# Side-chain swaps in a minibinder against a bacterial four helix bundle protein

Target, a bacterial four helix bundle protein: MGHKGFKDLAVWQKAKDLAVSIYRISNSEMKSVDFGLRDQVRRSAVSVASNLAEGDERDTDKESVRYFFIAKGSVAELRTQLQIAHESGYLNGTMYETLEKEYSTLGKRIGKLIQARRTSPRL

Starting minibinder, 81 residues: MSREERIEEIAEELSKGLRELLAKMAKDEDFDDDAFDAVGKAGIKIYEENIDNPNFTPEKALEAAAKAVAEVLRKRKEARQ

The binder lays two helices and their connecting loop across a mostly helical site. There the target offers nonpolar surface (F35, F69, I84), acids (E77, E87) and bases (K72, R79). All structures and binding effects here are computed, not measured. Each variant is built on the running best, initially the starting design, and compared with it.

## R3Y

Binder R3, in helix 1, hydrogen-bonds to target Y90 and the backbone of target S88. The model says R3Y weakens the interface. The variant has no reliable pose, so the loss of those bonds is only a possible cause.

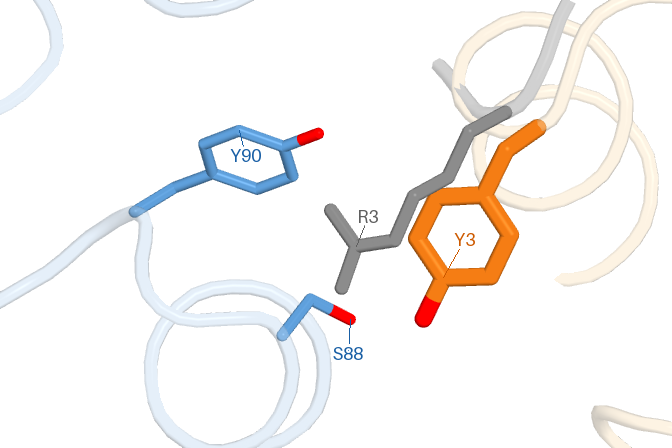
R3Y near target S88 and Y90, with the old side chain gray, the new one orange and target residues blue. These views use one predicted model apiece and draw its polar contacts as dashes; the text goes by what most predictions agree on, which may be fewer bonds.

## I7K + F36V

Binder I7 in helix 1 grazes a patch around target L37 and I84, while F36 in helix 2 rests on target K72. With both swaps, the target is predicted to find a looser partner. No dependable pose emerges. A charge beside nonpolar surface or the missing ring could be responsible.

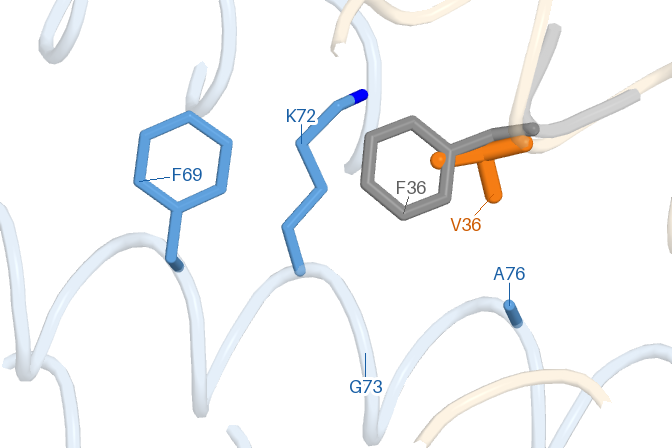
F36V, laid onto the earlier design's pose, near target F69, K72, G73 and A76.

## A26S + E48R

Binder A26 in helix 1 touches target F69, and E48 in helix 2 lies against the like-charged target E87. Computed for the pair: much tighter binding. R48 forms a salt bridge with E87, while S26 only brushes F69. Turning repulsion into attraction is a plausible reason, though neither swap is tested alone. This becomes the running best.

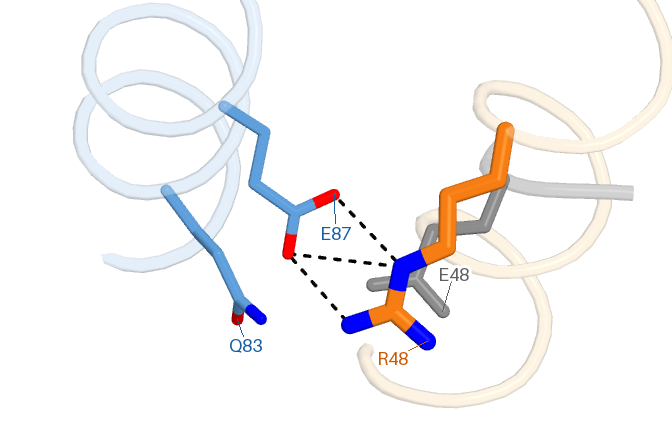
E48R beside target Q83 and E87.

## R3H + E4W

Binder R3 now just reaches target S88. Its neighbor E4 lies against target F35 and Y90, hydrogen-bonding to the latter. The model says these swaps greatly weaken the interface. H3 holds no steady contact, and W4 leans on target S88 and Y90 without the bond, suggesting that bulk is a poor substitute for it.

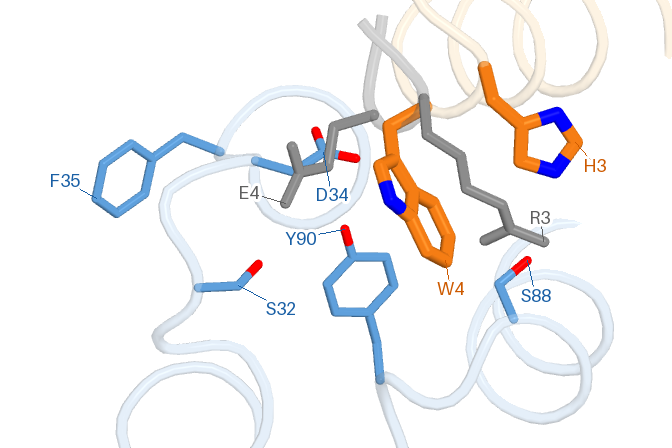
R3H + E4W near target F35, S88 and Y90.

## E12R + I44M

Binder E12 in helix 1 skims target Q40 and R43, and I44 in helix 2 sits on target Q83. If both swaps go in, the target is expected to find a looser partner. R12 makes a backbone hydrogen bond with Q40, and M44 adds target I84. Binder E4 and S15 lose their bonds to target Y90 and E77, which may outweigh those gains.

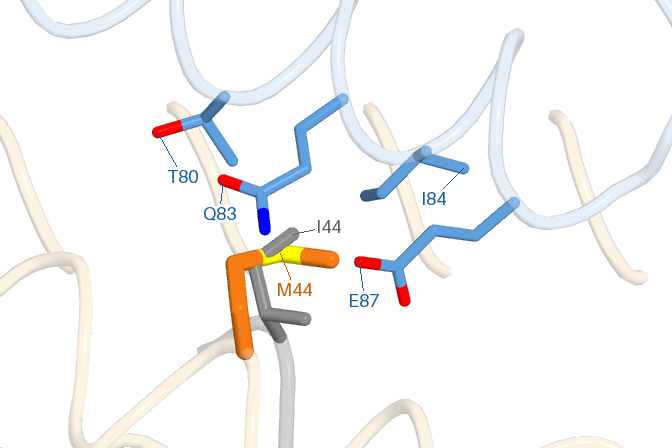
I44M among target T80, Q83, I84 and E87.

## S15G + I44M + Y47F

Binder S15 in helix 1 hydrogen-bonds to target E77 and Q81. In helix 2, I44 meets target Q83 and Y47 meets target I84. Computed for the trio: much weaker binding. M44 and F47 both contact I84, but G15 loses the serine's bonds. Glycine may also loosen the helix, though its share cannot be separated.

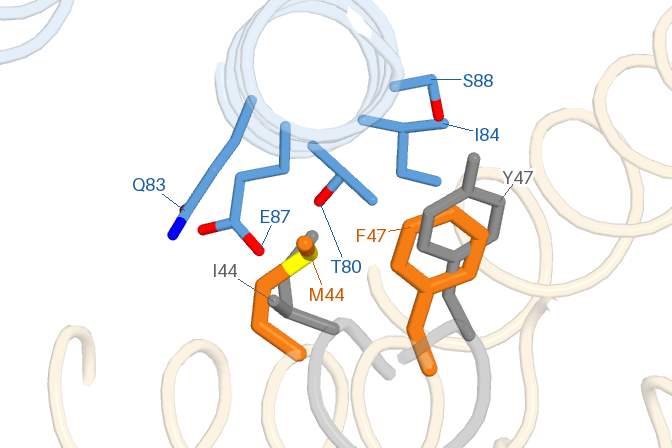
I44M + Y47F near target Q83, I84 and S88.

## Y47R

The ring of binder Y47 covers target I84. The model says Y47R sharply weakens the interface. R47 leaves I84 and hardly reaches target E87, so the swap appears to give up nonpolar packing without earning a salt bridge.

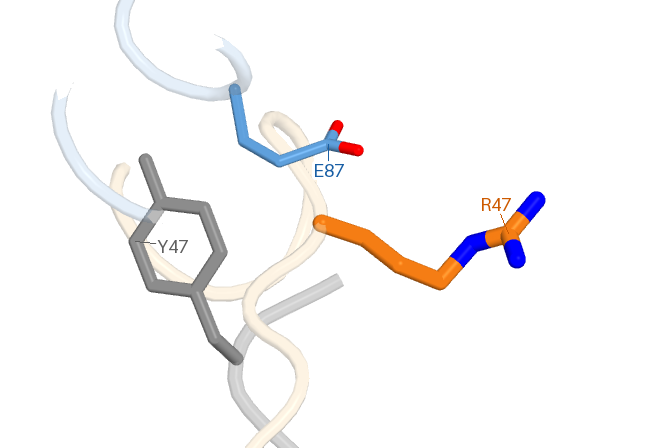
Y47R near target E87, with the old binder laid onto the new pose.

## E12R

Binder E12 lightly touches target Q40 and R43. With E12R alone, the target is predicted to find a much looser partner. R12 gains packing and a backbone hydrogen bond with Q40, which does not explain the drop. A positive charge near R43 may be unfavorable, and the milder loss with E12R + I44M hints that methionine partly compensates.

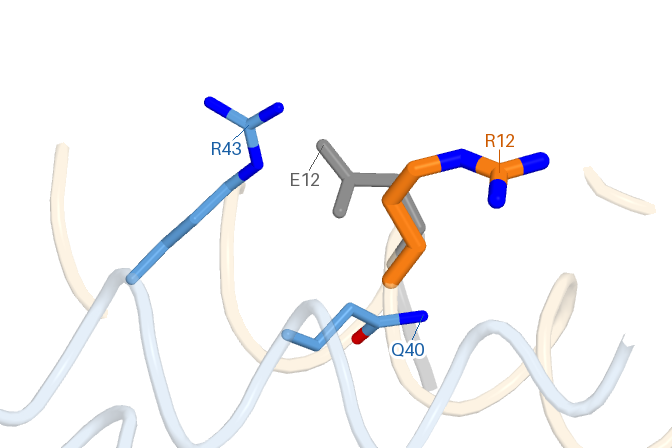
E12R beside target Q40 and R43.

## R19Y + D33Q + D37Q

Binder R19 (helix 1), D33 (loop) and D37 (helix 2) form salt bridges with target E77, K72 and R79, respectively. Computed for these swaps: far weaker binding. The variant cannot be placed with confidence, plausibly because neutral side chains cannot sustain those charge pairs.

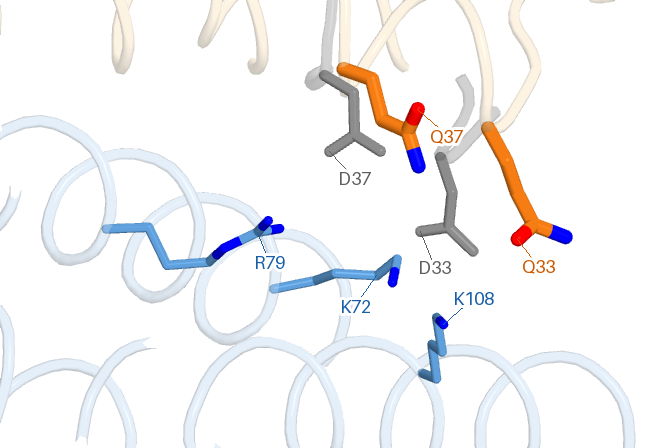
D33Q + D37Q, laid onto the earlier design's pose, near target K72, R79 and K108.

## E12S + R19K + F31V

Binder E12 grazes target Q40 and R43, R19 pairs with target E77, and loop residue F31 lies on target F69 and K72. The model says the combination weakens the interface. K19 keeps the salt bridge and S12 stays marginal, while V31 retains only a light touch on F69. Lost ring packing is a likely contributor.

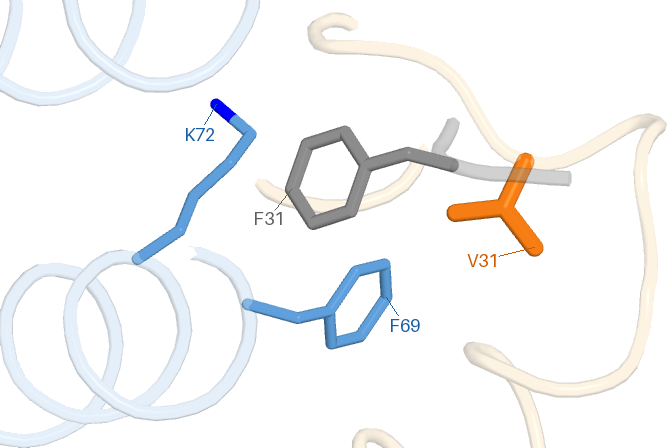
F31V beside target F69 and K72.

## E8L + I44H

Binder E8 in helix 1 rests on target G36 and has a backbone hydrogen bond with target Q40, while I44 contacts target Q83. With both swaps, the target is expected to find a far looser partner. L8 adds target L37 but loses the Q40 bond, and H44 hydrogen-bonds to Q83. Binder E4 also lets go of target Y90, so the new contacts may come at the expense of helix 1's fit.

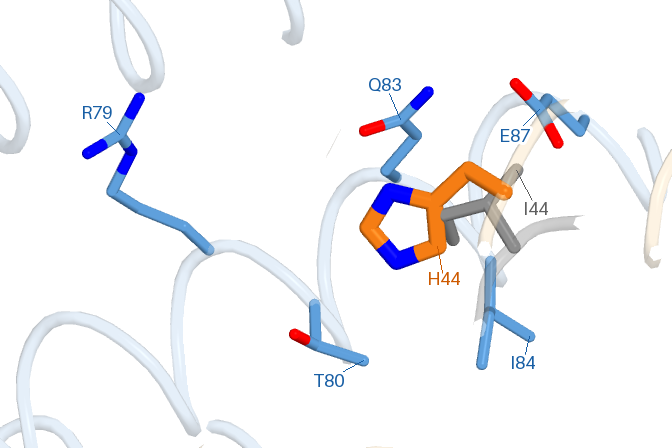
I44H among target T80, Q83 and I84.

## D37Q + R48K

Binder D37 and R48 form salt bridges with target R79 and E87. Computed for the pair: much weaker binding. K48 keeps its bridge, whereas Q37 offers R79 only a hydrogen bond. That points toward the lost negative charge, although lysine may cost something too.

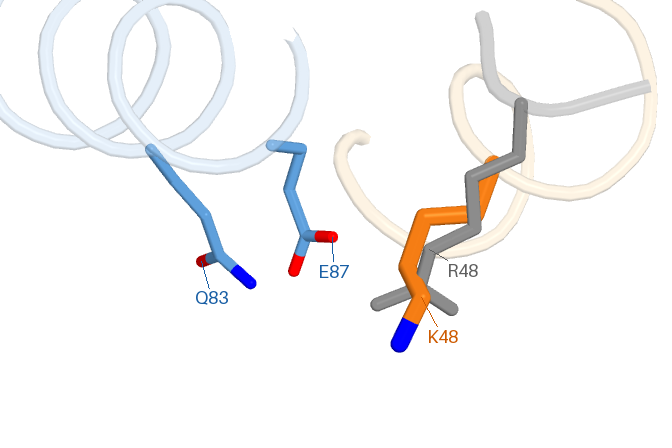
R48K beside target Q83 and E87.

## E8G + R48G

Binder E8 contacts target G36 and Q40, and R48 pairs with target E87. The model says the glycines greatly weaken the interface. The pose is uncertain, but glycine cannot make the salt bridge and may destabilize both helices.

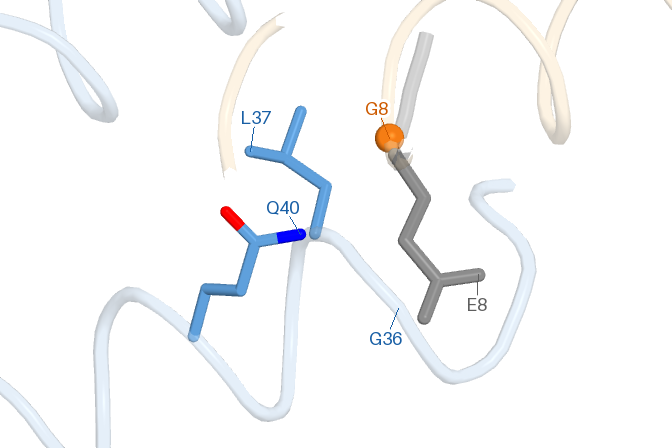
E8G near target G36, L37 and Q40.

## E4L + L14F + F31R

Binder E4 engages target F35 and Y90, L14 in helix 1 skims target I84, and F31 rests on target F69 and K72. With all three swapped, the target is predicted to find a much looser partner. F14 reaches target T80, and L4 touches Y90 without a hydrogen bond. R31 stays on F69 but approaches the like-charged target R118. Both the repulsion and the missing bond could contribute.

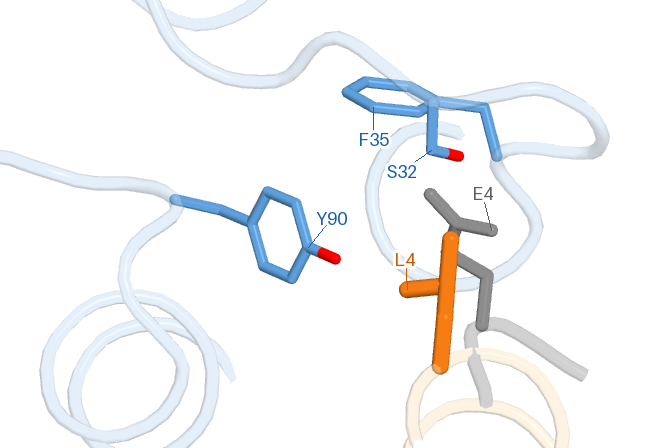
E4L near target S32, F35 and Y90.

## E4K

Binder E4 lies against target F35 and hydrogen-bonds to target Y90. Computed for E4K: weaker binding. K4 keeps F35 but loses Y90. Like tryptophan and leucine, lysine has no side-chain acceptor, which suggests that this position benefits from one.

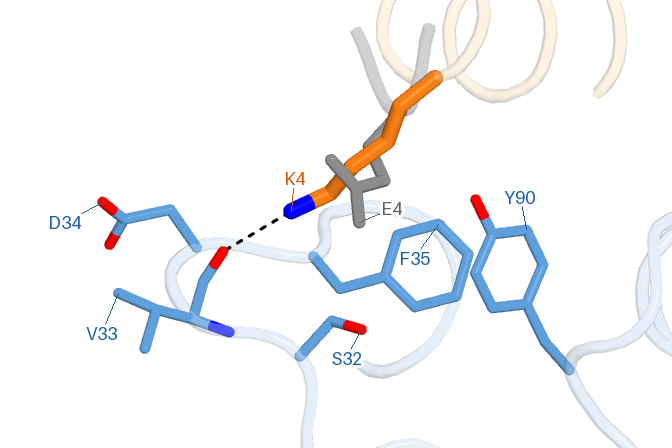
E4K beside target S32, F35 and Y90.

## L14W + R19N + D37Y

Binder L14 brushes target I84, while R19 and D37 pair with target E77 and R79. The model says these swaps severely weaken the interface. No trustworthy pose results. Removing the charges is a likely cause, and tryptophan may add crowding.

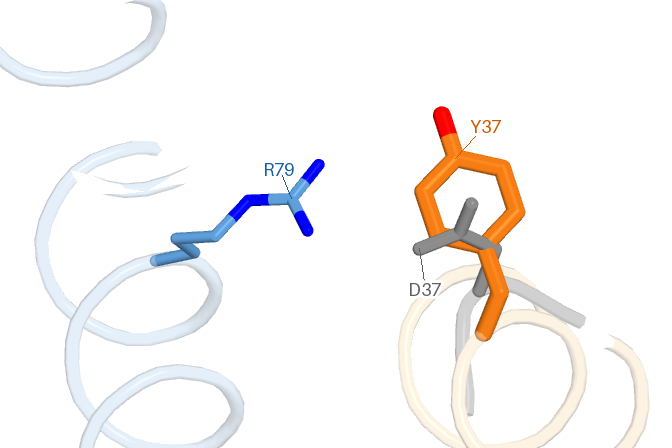
D37Y, laid onto the earlier design's pose, near target R79.

## F31Y

Binder F31 sits against target F69 and K72. If F31Y is introduced, the target is expected to find a tighter partner. Y31 keeps F69 and trades K72 for target R118, while binder L22 and F36 gain target I70 and G73. Tyrosine preserves the ring, and its polar tip probably suits the nearby arginine. The swap joins the running best.

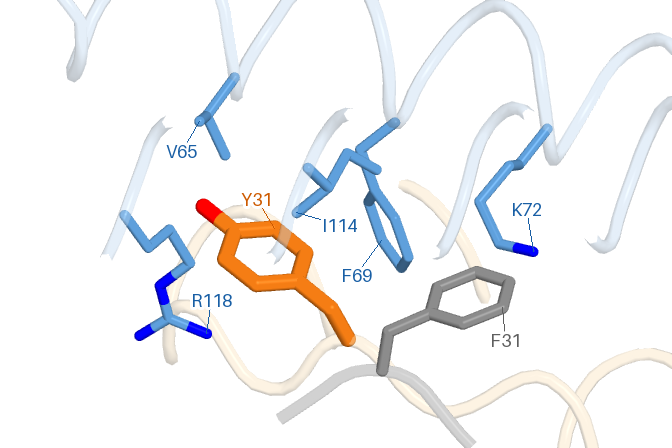
F31Y among target V65, F69, K72 and R118.

## E8S + L18I + L22R

Along helix 1, binder E8 contacts target G36 and Q40, L18 lies on target A76 and E77, and L22 on target F69 and I70. Computed for the trio: tighter binding. S8 hydrogen-bonds to the backbone of target G36 and L37, while I18 and R22 keep their predecessors' partners. A small hydroxyl side chain may fit well against that backbone, but no variant isolates it. All three swaps are carried forward.

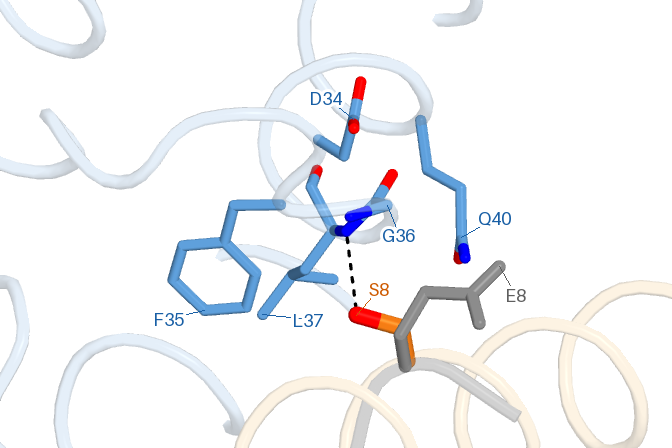
E8S beside target G36, L37 and Q40.

## E4I + Y47Q

Binder E4 now hydrogen-bonds to target S32 and Y90, and Y47 covers target I84 while bonding to target S88. The model says the pair greatly weakens the interface. I4 touches target V33, D34 and Y90, and Q47 stays on I84. The hydrogen bonds at both positions disappear, which probably contributes to the loss.

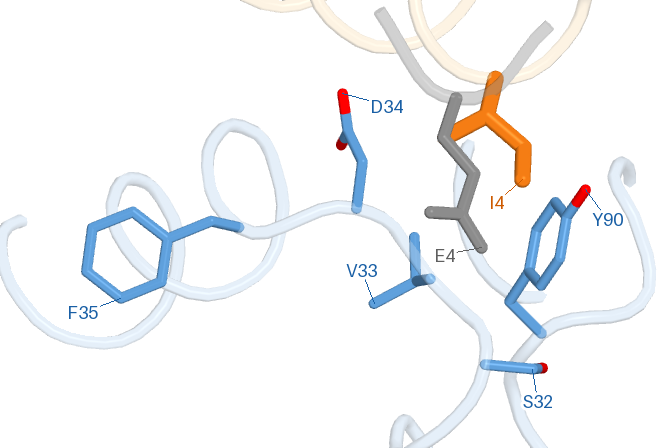
E4I near target S32, V33, D34 and Y90.

## The resulting design

The best design carries E8S + L18I + L22R + A26S + F31Y + E48R. It is predicted to bind far better than the start, with a confidently modelled interface.

Final sequence: MSREERISEIAEELSKGIRELRAKMSKDEDYDDDAFDAVGKAGIKIYRENIDNPNFTPEKALEAAAKAVAEVLRKRKEARQ

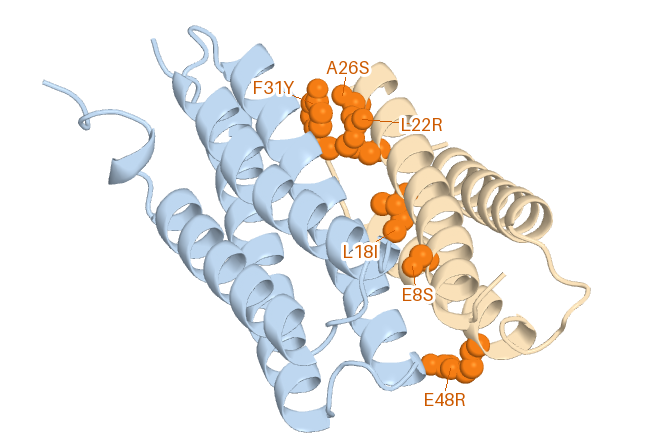
The final complex, with the target pale blue, the binder pale orange and side chains that differ from the start as orange spheres.

## What this target wants from a binder

The predictions favor matched charges: binder R19 and R48 opposite target E77 and E87, and binder E29, D33 and D37 opposite target K62, K72 and R79. They favor aromatic rings at binder positions 31 and 36 around target F69, and at 47 over target I84. Single swaps support tyrosine at 31 and 47 and glutamate at 4, whereas most other preferences rest on combined swaps or modelled contacts.

Along helix 1, they favor hydrogen-bonding side chains: E4 for target S32 and Y90, S8 for the target backbone at G36 and L37, and S15 for target Q81.

They disfavor neutralizing the salt bridges, replacing the rings with smaller or charged side chains, putting glycine in the helices, and placing positive charge at binder positions 4, 12 or 31. Extra packing that comes with the loss of polar contacts is generally predicted to be a poor trade.